# Side-chain swaps in a minibinder against a PadR family regulator

The target is a PadR family transcriptional regulator from Hyphomicrobiales.

Target sequence: MSDTLKQTEQVVMLAILRKQPDAYGVSIYEELEKRLNKAVPMATIYATLETLEKKGFVKSKQGQATAERGGRAKMFFEITGKGQMALNASLSALDRLREGTKLAGAMA

Starting 74-residue minibinder: HNPYAGYGYNFLWRLFRITLRVLREILGLSPESVSEALLRLVEQYMQEIVRAGFLSDDDDELEAAVREAIAANQ

The predicted pose of the binder on its target:
């Protein structure tokens, strides 16, 4: 498989970047719902996070415990340097393919 | 509407992993299988468990609840 990310991987990684240092399962879910105007299933988000962590693009770290239901320490997610490179490569590839099309300025 | 509001993510992470593992087992899939259809089933049962208000720090109890929910739909 190439370094090109699947669409769901790009979307989850972008949500992590927007939510850091507070990117965790529910905050990612809420950010995606807000930005995309549709719900991305939690199972899809968790499966994507697992894949990204196995690829070394995302790492988890333990945060402070909260009083939430079942809330021991929160597990937060961060994009790694390797992940940033993969994300940039993927987005740059799409930008190159859109260059010179009528969609070039619409897809920021 | 967020059906997972108020749930801690250690619980939701455990619920996700247990539900996925149990469904792979029941459906005879490899431990590394992932598909859109499988994830839709995982989502269905995760939501069923949280809708019932279930919460447990014991993975055996959580697995039993997941297996019961799946069996009730067969």
């Amino acid at each position: 498989m190439s370094d090109t990310l699947k669409q769901t991987e790009q979307v989850v990684m972008l949500a992590i970047l927007r939510k850091q240092p507070d990117a965790y399962g529910v905050s990612i879910y809420e950010e995606l719902e807000k930005r995309l105007n549709k719900a991305v299933p939690m199972a899809t988000i968790y499966a994507t996070l697992e894949t990204l962590e196995k690829k070394g693009f995302v790492k988890s770290k333990q945060g402070q415990a909260t009083a939430e239901r079942g809330g021991r320490a929160k597990m937060f997610f961060e994009i790694t340097g390797k992940g940033q490179m993969a994300l940039n490569a993927s987005l740059s590839a799409l930008d190159r393919l859109r260059e010179g099309t009528k969609l070039a300025g619409a897809m920021a | 509407h967020n059906p997972y509001a108020g749930y801690g993510y250690n619980f939701l992470w455990r619920l996700f992993r247990i539900t996925l593992r149990v469904l792979r087992e029941i459906l005879g899939l490899s431990p590394e299988s992932v598909s859109e259809a499988l994830l839709r089933l995982v989502e269905q049962y995760m939501q069923e468990i949280v809708r019932a208000g279930f919460l447990s720090d014991d993975d055996d109890e959580l697995e039993a609840a997941v297996r019961e929910a799946i069996a009730a739909n067969q």

All structures and binding outcomes here are computed predictions, not measurements.

## Step 1: M46I

Binder M46, on helix 2, rests against target M42, A43 and Y46. Of the starting design and its M46I variant, the predicted better binder is the start, by far, so it stays as the current lead.

The variant cannot be placed reliably on the target. Isoleucine is shorter and branches near the backbone, so it probably cannot fit where the flexible methionine does.

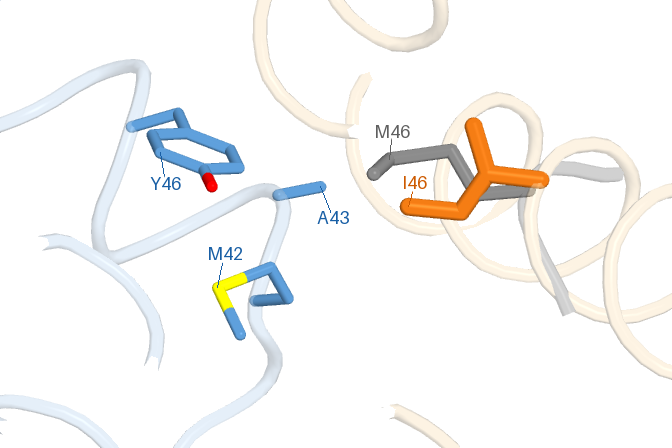
M46I beside target M42, A43 and Y46, with the old side chain gray, the new one orange and target residues blue. These views use one predicted model apiece and draw its polar contacts as dashes; the text counts only contacts that most of the models share.

## Step 2: N2W, N10M and L39V

Binder N2 touches target Y29 and hydrogen-bonds to E30, binder N10 touches target R72 and bonds to the A73 backbone, and binder L39 meets target A43 and A47. With N2W, N10M and L39V together, predicted binding is much weaker than the current lead's.

No dependable arrangement emerges. Lost hydrogen bonds or a shorter hydrophobic side chain could be responsible, but the swaps cannot be separated.

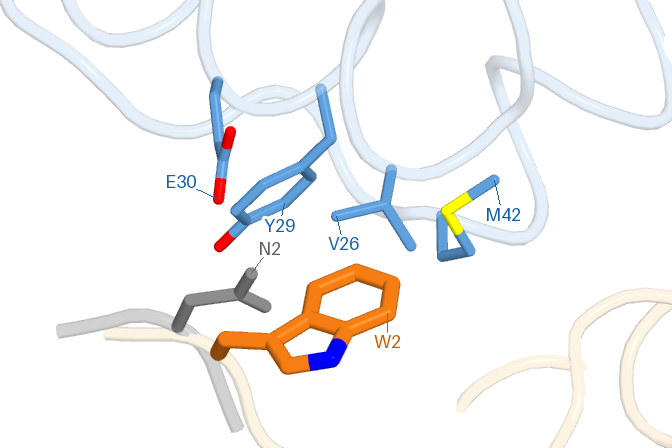
N2W with target V26, Y29, E30 and M42.

## Step 3: Y9L

Binder Y9, on helix 1, lies against target Y24, K74 and M75. Y9L is expected to leave binding about as it is, and is not kept.

Leucine still reaches target Y24 and K74, though not M75, and binder D57 loses its salt bridge to target R72. The aromatic ring apparently offers little here that leucine cannot supply.

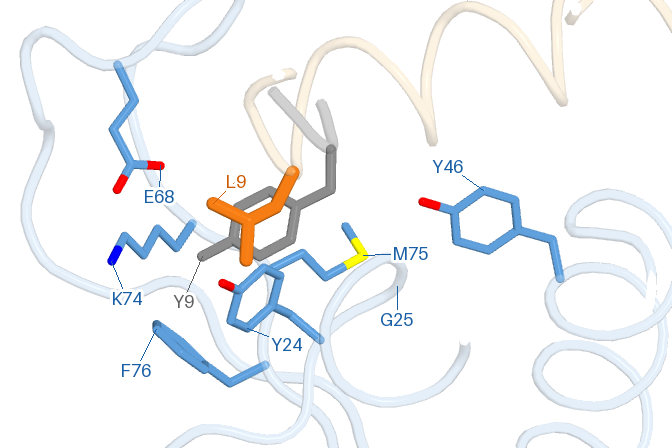
Y9L among target residues including Y24, K74 and M75.

## Step 4: Y4I

In the binder's opening loop, Y4 leans on target M42. With Y4I, the binder is predicted to engage the target far less readily, so tyrosine stays.

The modelled complex is too uncertain to yield contacts. Aromatic rings often pair well with methionine, and isoleucine may lack the necessary reach and flat face.

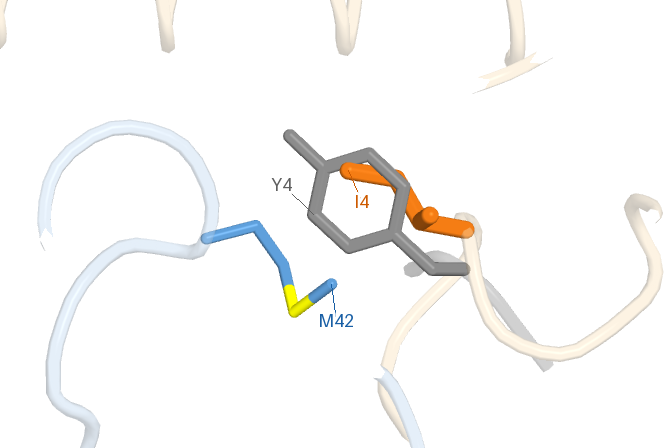
Y4I next to target M42.

## Step 5: E43L

Binder E43, on helix 2, touches target P41 and M42 and hydrogen-bonds to the backbone of M42 and A43. Introducing E43L should make binding far weaker, and the swap is dropped.

The variant has no well-defined placement. Those target residues sit at the start of a helix, where exposed backbone NH groups suit a carboxylate. Leucine cannot accept their hydrogen bonds, which likely explains the loss.

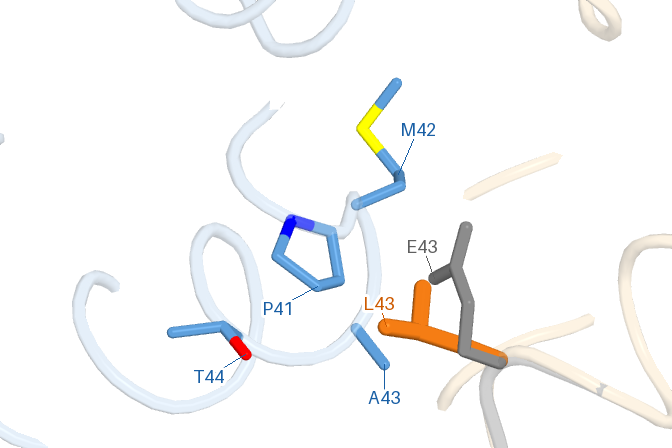
E43L, overlaid on the earlier design's pose, with target P41, M42, A43 and T44.

## Step 6: Y4K

Y4K puts lysine in place of the binder ring that touches target M42. The resulting complex is predicted to hold far less tightly than the current lead's.

Again the binding geometry is unresolved. Since neither a branched hydrophobe nor a long charged chain substitutes, the tyrosine's shape probably matters.

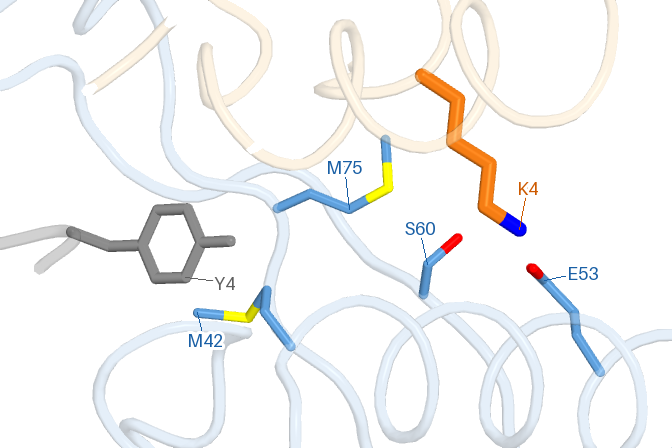
Y4K, overlaid on the earlier design's pose, with target M42, E53, S60 and M75.

## Step 7: M46E

M46E brings a charge to the binder position nestled against target M42, A43 and Y46. Between this variant and the current lead, the prediction heavily favors the lead.

There are no trustworthy new contacts to inspect. Burying a carboxylate is costly, and together with M46I this suggests that the site needs both flexibility and nonpolar character.

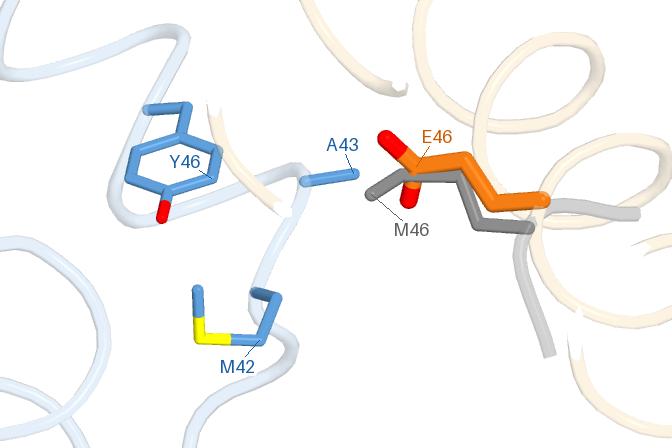
M46E with target M42, A43 and Y46.

## Step 8: E43R

E43R reverses the charge of the binder glutamate that bonds to the backbone of target M42 and A43. This binder is computed to bind much more weakly than the current lead.

It finds no convincing position on the target. Arginine donates hydrogen bonds where an acceptor seems necessary, so length and polarity appear insufficient.

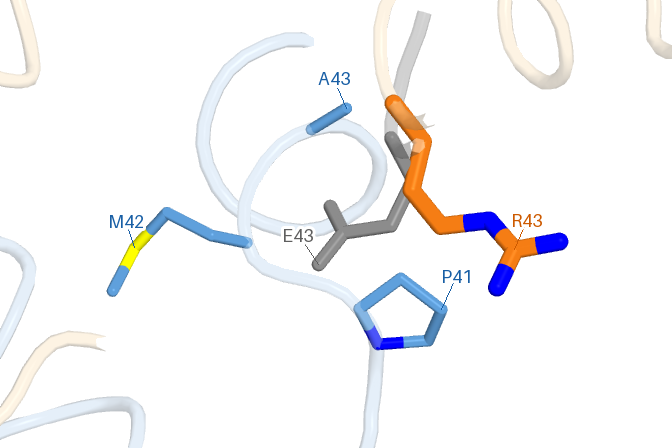
E43R near target P41, M42 and A43.

## Step 9: Y7S

Binder loop residue Y7 lies against target R69 and hydrogen-bonds to it. Y7S is expected to improve binding, and the variant becomes the current lead.

Serine makes no persistent target contact, and binder Y9 loses touch with target M75. These losses do not explain the gain, though the loop may settle differently.

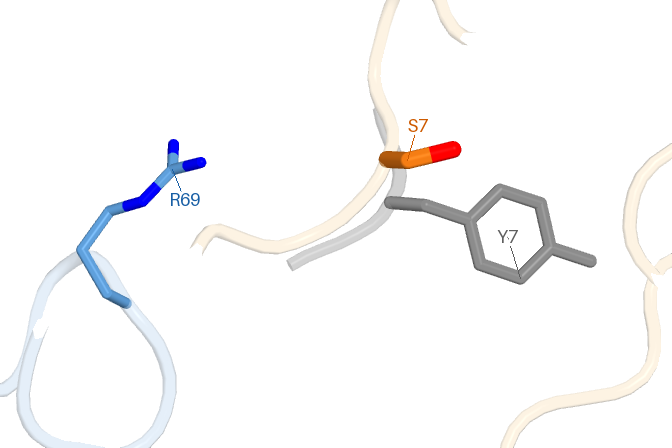
Y7S beside target R69.

## Step 10: Y9E

Binder Y9 now touches target Y24 and K74. Carrying Y9E, the binder is predicted to bind more readily, so the current lead now includes both Y7S and Y9E.

Glutamate sits against target Y24 and G25, hydrogen-bonding to the backbone of G25 and V26 and also to target Y46. G25 and V26 begin a target helix, so the carboxylate probably caps it, much as binder E43 does at the other helix. Neither tyrosine nor leucine makes these bonds.

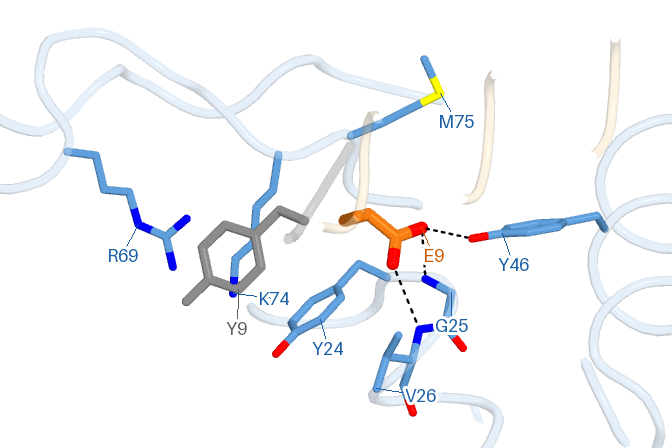
Y9E among target residues including Y24, G25, V26 and Y46.

## Step 11: N10R

In the current lead, binder N10 only grazes target A73 and M75. Adding N10R should make little difference to binding, and the lead is unchanged.

Arginine merely brushes target Q62. Trading one marginal contact for another plausibly accounts for the tie.

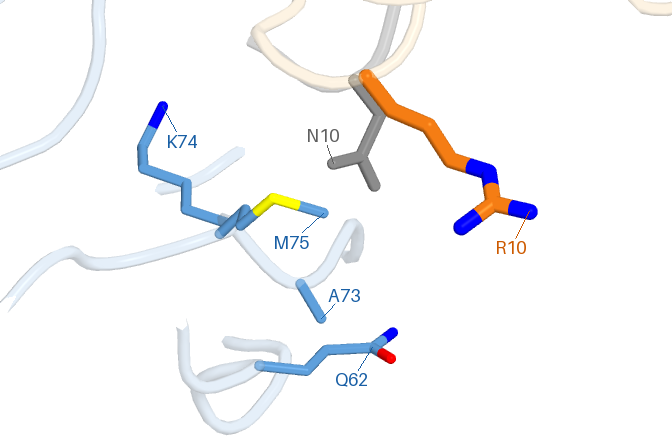
N10R with target Q62, A73, K74 and M75.

## Step 12: S7Y, G8P and N10R

Binder S7 and G8 have no lasting target contacts, while N10 skims target A73 and M75. With S7Y, G8P and N10R, the complex is predicted to hold more tightly, and all three pass into the current lead.

Neither Y7 nor P8 engages the target steadily, but binder R10 now rests on target A73. Elsewhere, binder Y4 gains target Y29 and binder W13 gains target L49. Proline may stiffen the entry to helix 1 and seat its neighbors better, but it is never tried alone, so the credit belongs to the combination.

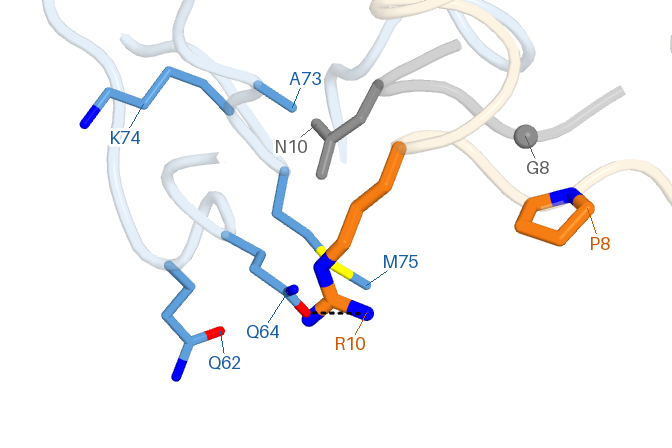
N10R and G8P with target Q62, Q64, A73, K74 and M75.

## Step 13: E9Y, R10N and P31D

Binder E9 touches target Y24 and bonds to the G25 backbone and Y46. Binder R10 meets target A73, while binder P31 has no stable contact. Of the current lead and the variant with E9Y, R10N and P31D, the lead is the far better predicted binder.

Binder Y9 bonds to target Y24 and lies against it, R69 and K74. Binder N10 makes only glancing contacts, D31 makes no steady ones, and W13 loses target L49. Removing the helix cap is a plausible cause, although this step does not isolate it.

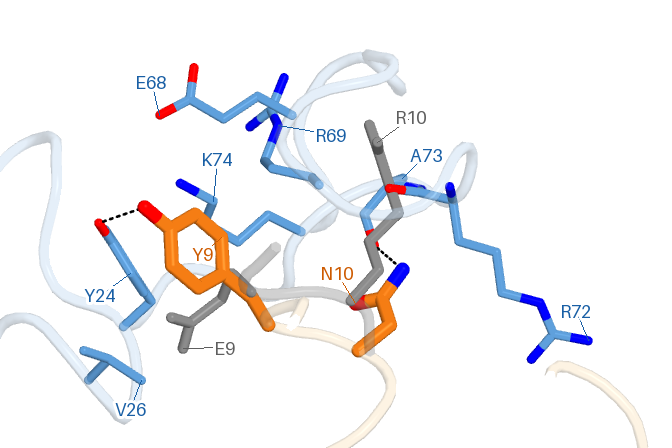
E9Y and R10N among target residues including Y24, R69, A73 and K74.

## Step 14: E9M

This swap changes only the binder glutamate that bonds to target G25 and Y46. E9M is expected to weaken binding greatly, so glutamate stays.

Methionine touches target Y24, M75 and F76 without those hydrogen bonds, and binder W13 loses target L49 and F77. The carboxylate may therefore also position helix 1, which nonpolar contact seems unable to do as well.

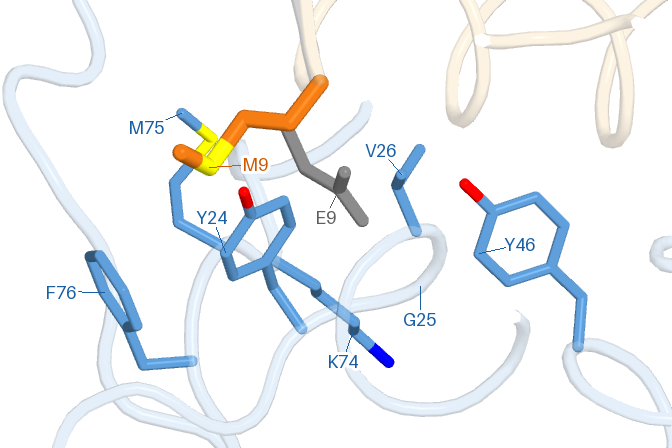
E9M among target residues including Y24, G25, Y46, M75 and F76.

## Step 15: E43K

Binder E43 still touches target P41 and M42 and bonds to the M42 and A43 backbone. Putting in E43K should make binding far weaker, and it is not retained.

The variant's placement is uncertain. Like leucine and arginine, lysine has no side-chain acceptor for backbone NH groups, and its positive charge probably suits the start of a helix poorly.

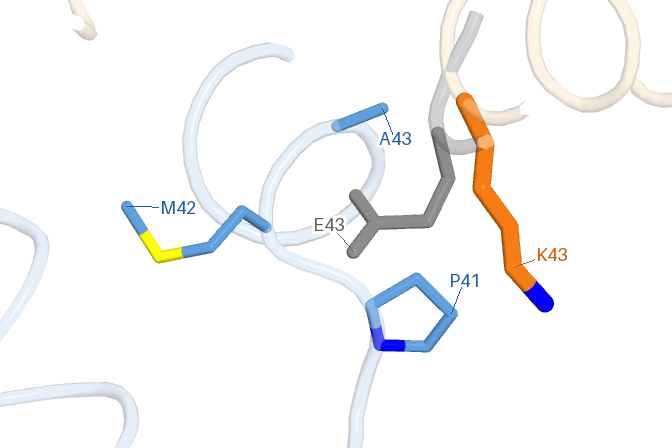
E43K beside target P41, M42 and A43.

## Step 16: L39A

Binder L39, on helix 2, covers target A43 and A47. The L39A complex is modelled as less tightly bound than the current lead's, so leucine remains.

Alanine scarcely reaches target A43 and T44. Binder Y4 also loses target Y29, and binder W13 loses target L49. Because the target's alanines are so small, the binder probably has to supply the bulk that closes the gap.

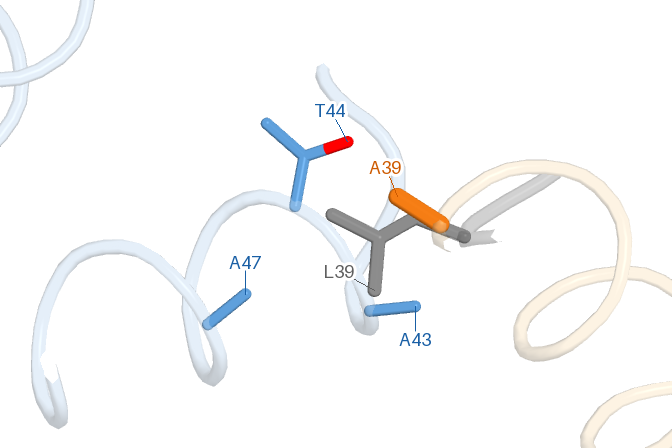
L39A facing target A43, T44 and A47.

## Step 17: R10I, W13F and R17Y

Along binder helix 1, R10 touches target A73, W13 spans target Y46, L49, E50 and F77, and R17 forms a salt bridge with target E50. With R10I, W13F and R17Y, the binder is predicted to bind more weakly than the current lead.

Isoleucine just brushes target A73, phenylalanine contacts target Y46 and M75, and tyrosine touches target E50 without pairing charges. The smaller ring and lost salt bridge are both reasonable suspects, but no single swap can be blamed.

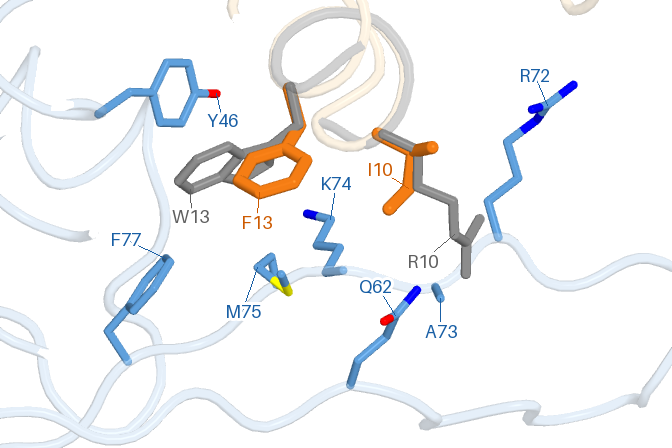
W13F and R10I among target residues including Y46, A73, M75 and F77.

## The final design and what the target favors

The best-ranked design is the lead from step 12, predicted to bind far better than the start and with a confidently modelled interface. Its net changes are G8P, Y9E and N10R, since position 7 returns to tyrosine.

Final sequence: HNPYAGYPERFLWRLFRITLRVLREILGLSPESVSEALLRLVEQYMQEIVRAGFLSDDDDELEAAVREAIAANQ

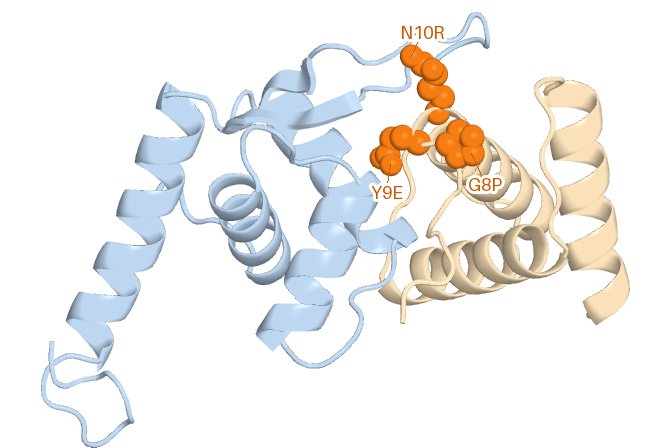
The final complex, with the target pale blue, the binder pale orange and side chains that differ from the start as orange spheres.

The predictions favor glutamates at binder positions 9 and 43, each accepting backbone hydrogen bonding at the start of a target helix. They also favor nonpolar cover over the target helix bearing M42, A43, Y46 and A47. The binder supplies this with flexible M46, bulky L39 and aromatic Y4, along with L12, F16 and V42, whose roles are inferred from contacts alone.

Binder W13's broad ring, the salt bridge from binder R17 to target E30's fellow glutamate E50, and binder N2's hydrogen bond to target E30 look worth keeping, though they are only changed in groups. Likewise, binder P8 and R10 are favored only as part of a combination with Y7.

The predictions argue against nonpolar or positive side chains at binder position 43, isoleucine or glutamate at 46, losing the ring at 4, shrinking 39, and trading the carboxylate at 9 for hydrophobic contact.